# Reviewing a nanobody against an RNase P subunit p30 family protein

The target, an RNase P subunit p30 family protein from Pentapetalae: MAFFDLNVPYSYPSQSGGKEVAVSVANKLRVKLATKAMELGYVGIAHNHSIGGVMTEKDSCTIPLLTLGSLIKAAPRLSSSVAFHRDLLGVPRSTPFRQYTRVTVKLESKAQCLGLNSGNPVLKSYDIVAVRPMNQYAFDQACTKAEVDIISIDFSNLPFRLMHPTVKAAIKRGVYFEIKYSDLLKDAEKRRQVISNAQLLVDWTKGKNLIISSGSPSVTELRGLFSLLLLLHMDLDGEDNICP

The starting binder, a 125-residue nanobody: QVQLVESGGGSVQAGGSLRLSCAASGKTSHTTFYGWFRQAPGKEREGVAALRVIFEATYYADSVKGRFTVSLDNAKNTVYLQMNSLKPEDTALYYCAASSKYSFTGLSPEFYDYWGQGTQVTVSA

Here is the predicted structure of the unmutated complex.
Amino acid sequence: MAFFDLNVPYSYPSQSGGKEVAVSVANKLRVKLATKAMELGYVGIAHNHSIGGVMTEKDSCTIPLLTLGSLIKAAPRLSSSVAFHRDLLGVPRSTPFRQYTRVTVKLESKAQCLGLNSGNPVLKSYDIVAVRPMNQYAFDQACTKAEVDIISIDFSNLPFRLMHPTVKAAIKRGVYFEIKYSDLLKDAEKRRQVISNAQLLVDWTKGKNLIISSGSPSVTELRGLFSLLLLLHMDLDGEDNICP
Amino acid sequence: QVQLVESGGGSVQAGGSLRLSCAASGKTSHTTFYGWFRQAPGKEREGVAALRVIFEATYYADSVKGRFTVSLDNAKNTVYLQMNSLKPEDTALYYCAASSKYSFTGLSPEFYDYWGQGTQVTVSA
């Protein structure tokens, strides 16, 4: 079973912070995150750019992937048991870590919903297109019409109702629902609510078309899949389930 | 650039089976979809099956659902199309395709950036 974290936040450098030192520090942190992910059993990640406002051509993908040299340099630091397991899976030493680019659109208005299609050149510049619906209209459109890969739901502050027919329509269209576990780590008061809402979604989907992701830029907040299943009280069947 | 080479085509009687292979090479690390397409003489190219790499999710045209299976061997970067219970109307030139960009279903040819040269499948009555 191959594991991916499809929601590793990426922030484009600010104009004032675009100096070589700031970029170098950011890349070192990203390499540390990749090393930790590999140690936890992840074979890849998606770097996620979030759009909260009006989408412009400046949101087109320019995410710099981690260099092969930096990944190879990080790979010898893996524990011997993880290195052995990756060899058994056929993960090449020359390509030790898979990387994808992702955009997540905060979805509020009808106009934004109309722009979620394969003709949008900003969206086409990314490997993966996700949405975070902020109201019932946006959620219903994401489930039934929008040309997107992932619907990311904030279970700690759910601004719409999960409706069984609507969720099933999304699954039928091949859309995946995302549960961000970093929200569980940040707000213990809301943890029970997040688990309850997530369990409802798991029951309706039968564990199909679900993604569990970190949603955090912090290396210390990464978790292994088994610990996440225990935390969320999920029981995922084998080959029918999709790993995060 | 991704290069795609199909193989495994041939002639078979109705009810028979074939397995097509598509070897992918080059910069395959960003490939998000592999697809199989076909074109019969006098017809437009149509989507047959697709596989989303990250989710390993599969998509099929209604005409082949239950008879065809797409699969991926990530270690070999090889995509397979197992075709069972073949019918004469399955006769066509079959193409492998790859995309590095997002796609809603993977069955629309306009979303694929890289194409193979095709392999002929002929099903006789």

Numbering runs sequentially along each chain, rather than by an antibody scheme. All structures and outcomes here are model predictions, not experimental results.

The target site includes strand residues Y100, I128, V129, I150, Y176 and I211, helix residues L123, K124 and R173, and loop residues L6, S118, D127, E147, D149 and G174.

At the start, the binder's H30 in CDR1 hydrogen-bonds to target D127. In CDR2, R52 bonds to the target's G174 backbone, while I54 and F55 cover a largely hydrophobic patch around target L6. In CDR3, Y102 lies among target residues including L123, K124 and V129, and F104 rests on target E147 and R173. Each design is compared with the baseline, the best design so far.

## 1. H30S + F111Y

Following H30S + F111Y, the target is predicted to be bound as well as by the baseline. The shorter S30 gives up the hydrogen bond to target D127, while Y111 in CDR3 only brushes target S118 and E147. Binder Y102 gains a bond to the target's E147 backbone, which may compensate. Neither mutation is kept.

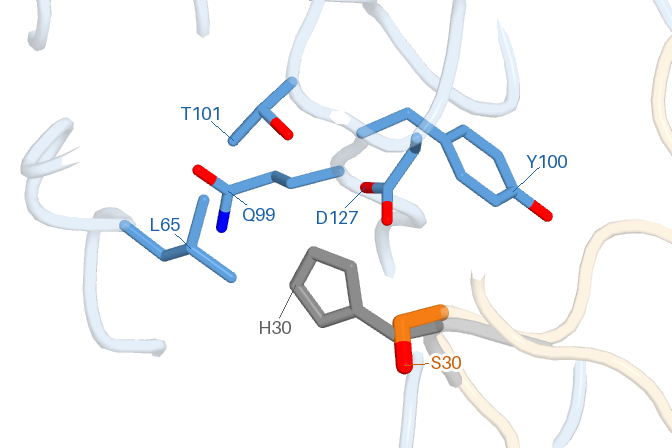
H30S near target Y100 and D127, with the old side chain gray, the new one orange and target residues blue. Throughout, dashed lines are the polar contacts of just the one model drawn; a bond that most other predictions lack is treated as absent in the text.

## 2. H30F + Y102I

In silico, the H30F + Y102I variant's affinity declines relative to the baseline. No reliable pose emerges. Phenylalanine cannot form histidine's bond to target D127, and isoleucine lacks tyrosine's ring and hydroxyl. Since design 1 tolerates losing H30, Y102I is the likelier cause, though it is not isolated. Both are dropped.

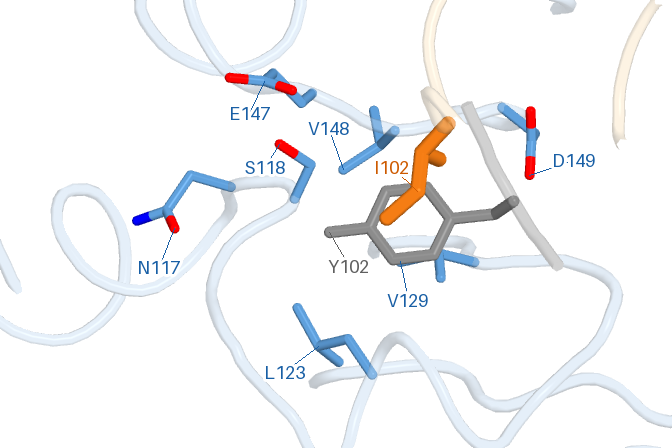
Y102I with target N117, L123, V129 and E147.

## 3. S29D + T32L

If S29D + T32L is applied, binding is expected to go up. In CDR1, T32 only grazes target D127, whereas L32 packs against both D127 and Y100. D29 moves from no lasting contact to a light touch on target T95 and Y100. Leucine's larger nonpolar surface may explain the gain, but either mutation could contribute. Both enter the baseline.

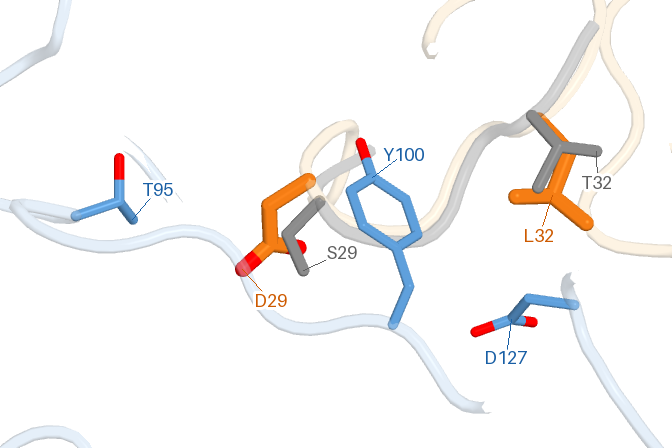
T32L and S29D with target T95, Y100 and D127.

## 4. T105R

Following T105R, the target is predicted to be bound better than by the baseline. T105 in CDR3 has no stable contact, and arginine only just reaches target R173. The backbone of binder F104 gains a hydrogen bond to target S118, while Y102 stops packing there. These small shifts do not clearly explain the gain. R105 is carried forward.

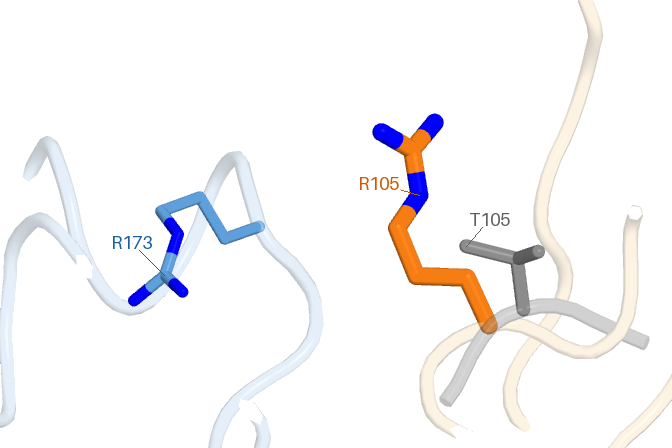
T105R beside target R173.

## 5. A57L + F104N

In silico, the A57L + F104N variant's affinity falls far below the baseline's. The model cannot place it with confidence. In the baseline, F104 packs against target E147, R173 and V175, a surface that a small amide probably cannot cover. Leucine might also crowd target Y176, which A57 in CDR2 only skims. Neither mutation is retained.

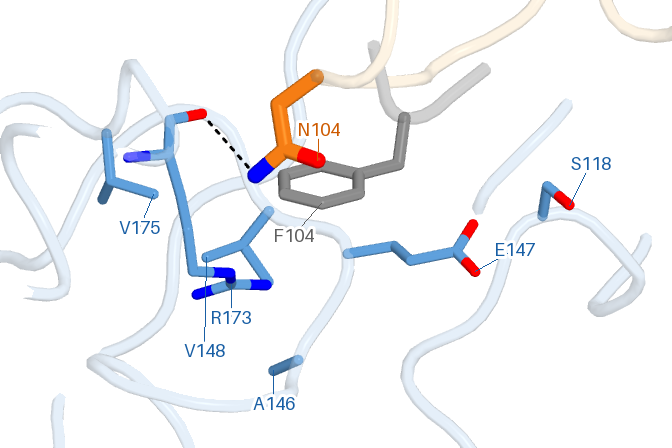
F104N with target E147, R173 and V175.

## 6. L32I + I54N

If L32I + I54N is applied, binding is expected to go down. I32 packs against target D127 as leucine does. N54 keeps target Y100 and I128 but loses L6, and neighboring F55 loses target I150. Binder R105 gains a bond to the target's R173 backbone. A polar amide on a hydrophobic patch is the likelier problem, although the mutations are not separated. The baseline stands.

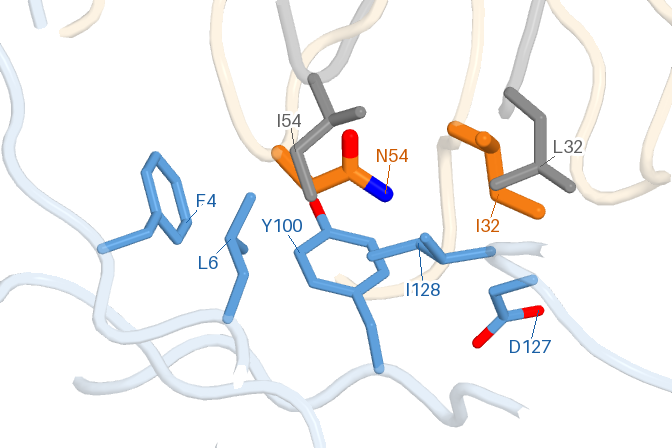
I54N and L32I with target L6, Y100, D127 and I128.

## 7. F55Y + F111E

Following F55Y + F111E, the target is predicted to be bound better than by the baseline. Y55 keeps target L6 and Y176 but loses phenylalanine's packing on D149, I150 and I211. E111 lightly touches target S118, where F111 has no steady contact.

Elsewhere, binder Y102 regains target S118 and bonds through its backbone to target K124. R105 bonds to the target's R173 backbone, while F104 loses its bond to S118. The benefit may lie in this CDR3 adjustment, but neither mutation can take sole credit. Both are kept.

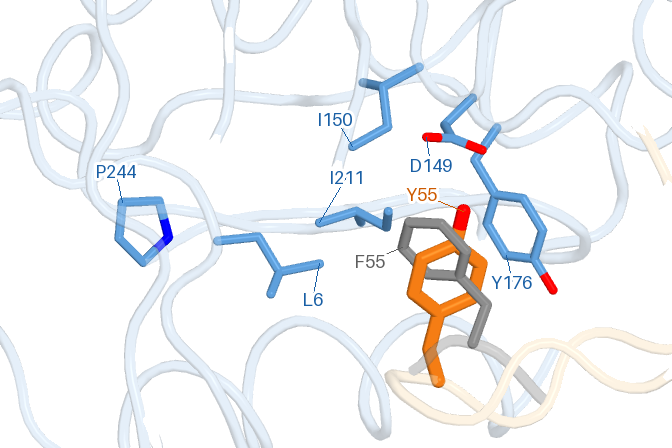
F55Y with target L6, D149, I150, Y176 and I211.

## 8. R105Y

In silico, the R105Y variant's affinity declines relative to the baseline. Tyrosine merely grazes target R173, losing arginine's bond to its backbone, and binder R52 loses a bond to the target's D127 backbone. A rigid ring may be less able to position a hydrogen-bond donor here. R105 stays.

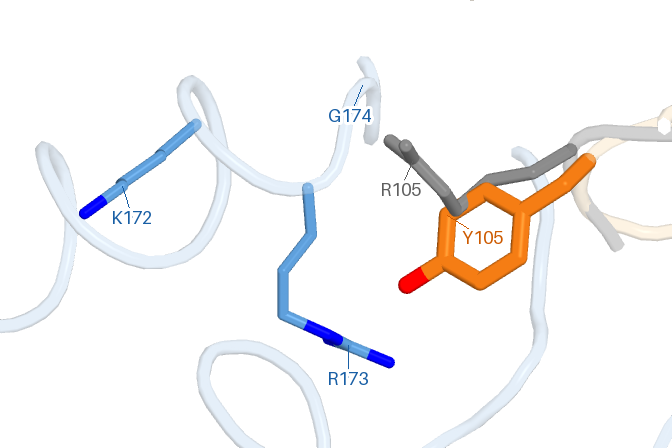
R105Y with target K172, R173 and G174.

## 9. Y102S + F104G

If Y102S + F104G is applied, binding is expected to drop sharply. Y102's packing on target S118, V129 and D149, and its bonds to K124 and E147, give way to a faint contact with D149. G104 only brushes target R173 and G174, and the pose shifts. Binder H30 and R52 find other bonds, which apparently cannot replace the aromatic rings. The design is set aside.

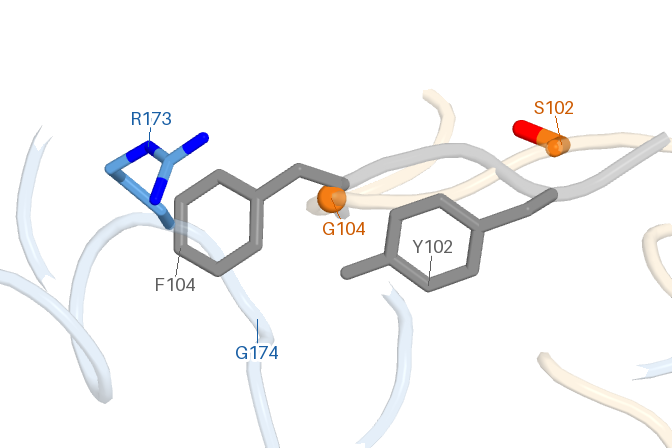
Y102S and F104G near target R173 and G174, with the old binder laid onto the new pose.

## 10. R105Q

Following R105Q, the target is predicted to be bound about as well as by the baseline. Glutamine preserves the bond to the target's R173 backbone, and binder Y59 gains one to the G174 backbone. Alongside the threonine and tyrosine results, this suggests that a long, flexible polar side chain matters more here than charge. The baseline keeps R105.

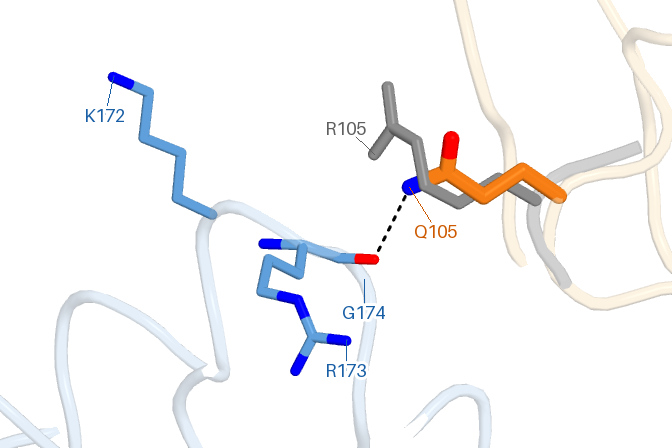
R105Q with target K172, R173 and G174.

## 11. A57N

In silico, the A57N variant's affinity improves over the baseline. Asparagine packs against target Y176, as alanine does by this stage, so the gain is probably indirect. Binder Y55 now packs against and hydrogen-bonds to target D149. R52 switches its bond from the target's D127 backbone to that of G174, and R105 loses its bond to R173. N57 joins the baseline.

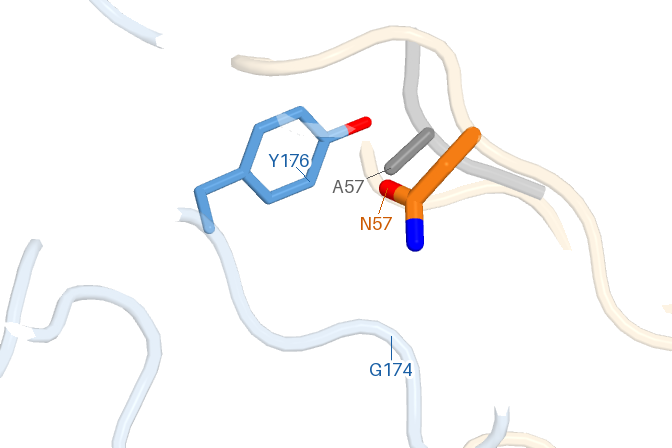
A57N with target G174 and Y176.

## 12. Y55N

If Y55N is applied, binding is expected to go down. Baseline Y55 spans target L6, D149, I150, Y176, I211 and C243 and bonds to D149, while asparagine retains only Y176. Binder I54 also loses target L6, and N57 trades packing on target Y176 for a bond to the G174 backbone. This single mutation suggests that the patch needs a large ring. Y55 stays.

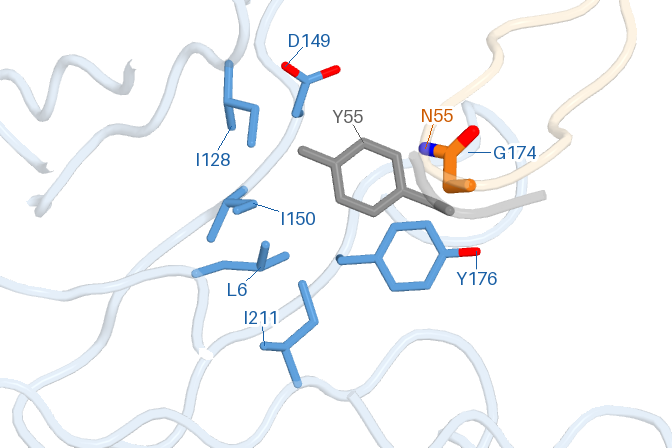
Y55N with target L6, D149, I150, Y176 and I211.

## 13. I54A + Y102H

Following I54A + Y102H, the target is predicted to be bound far worse than by the baseline. Alanine keeps target Y100 but loses L6 and I128. Histidine retains packing on target V129 and a bond to D149, but gives up tyrosine's contacts with S118, L123, K124, I128 and E147. Binder Y55 also loses D149. Both smaller side chains probably leave gaps, and neither is adopted.

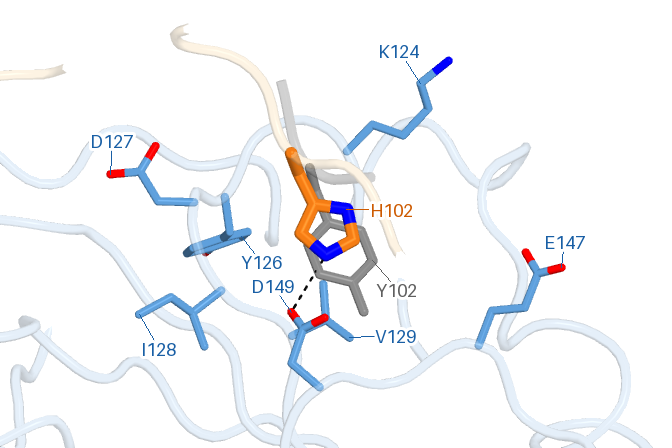
Y102H with target K124, I128, V129, E147 and D149.

## 14. Y102H + S103D

In silico, the Y102H + S103D variant's affinity declines steeply relative to the baseline. No dependable pose is found. Histidine again replaces the extensively engaged tyrosine. S103 in CDR3 lightly touches target S118, K124 and D149, so aspartate could be repelled by D149, though its separate effect is unknown. The baseline is unchanged.

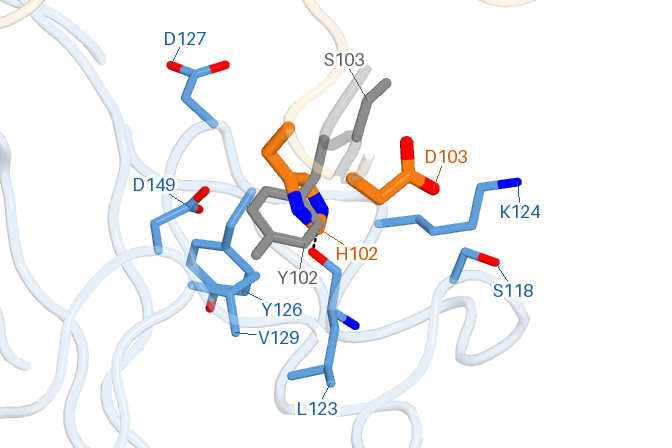
Y102H and S103D with target S118, K124, V129 and D149.

## 15. Y55R + F104V

If Y55R + F104V is applied, binding is expected to fall sharply. The binder takes a different pose. R55 leaves the target's L6 patch, forming a salt bridge with D149 and a bond to the D127 backbone. V104 lands on target Y100, D127 and I128, away from phenylalanine's place at E147 and R173. The new salt bridge does not appear to offset the lost aromatic packing, and both mutations are dropped.

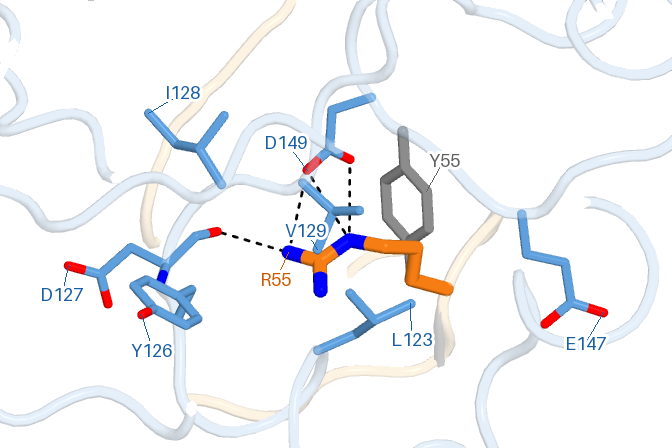
Y55R with target D127, V129, E147 and D149, with the old binder laid onto the new pose.

## The best design

Design 11 is best overall, carrying S29D + T32L + F55Y + A57N + T105R + F111E. It has a confidently modelled interface and is predicted to bind far better than the start.

Its sequence: QVQLVESGGGSVQAGGSLRLSCAASGKTDHTLFYGWFRQAPGKEREGVAALRVIYENTYYADSVKGRFTVSLDNAKNTVYLQMNSLKPEDTALYYCAASSKYSFRGLSPEEYDYWGQGTQVTVSA

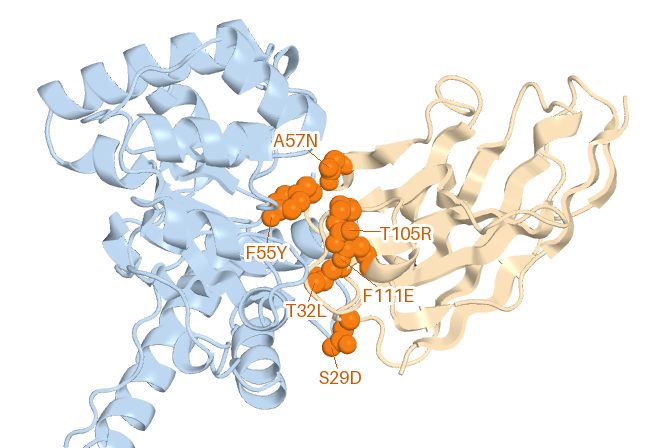
The final complex, with the target pale blue, the binder pale orange and side chains that differ from the start as orange spheres.

## What this target wants

The predictions favor a core of aromatic and hydrophobic binder residues: Y55 over target L6, I150, Y176 and I211; Y102 against target L123, K124 and V129; F104 across target E147, R173 and V175; and I54 on target L6, Y100 and I128. Both tyrosines also hydrogen-bond to target D149. The evidence is most direct at 55, since 54, 102 and 104 change only in paired mutations.

Around this core, they favor asparagine at 57, arginine or glutamine at 105, and leucine at 32 together with D29. In the final model, binder R52, R105 and E111 form salt bridges with target D149, E147 and K124, respectively, although E111 also sits near the like charge of E147. H30 appears replaceable, at least by serine alongside F111Y.

The predictions argue against tyrosine at 105, against shrinking I54 or making it polar, and above all against giving up the large rings at 55, 102 and 104.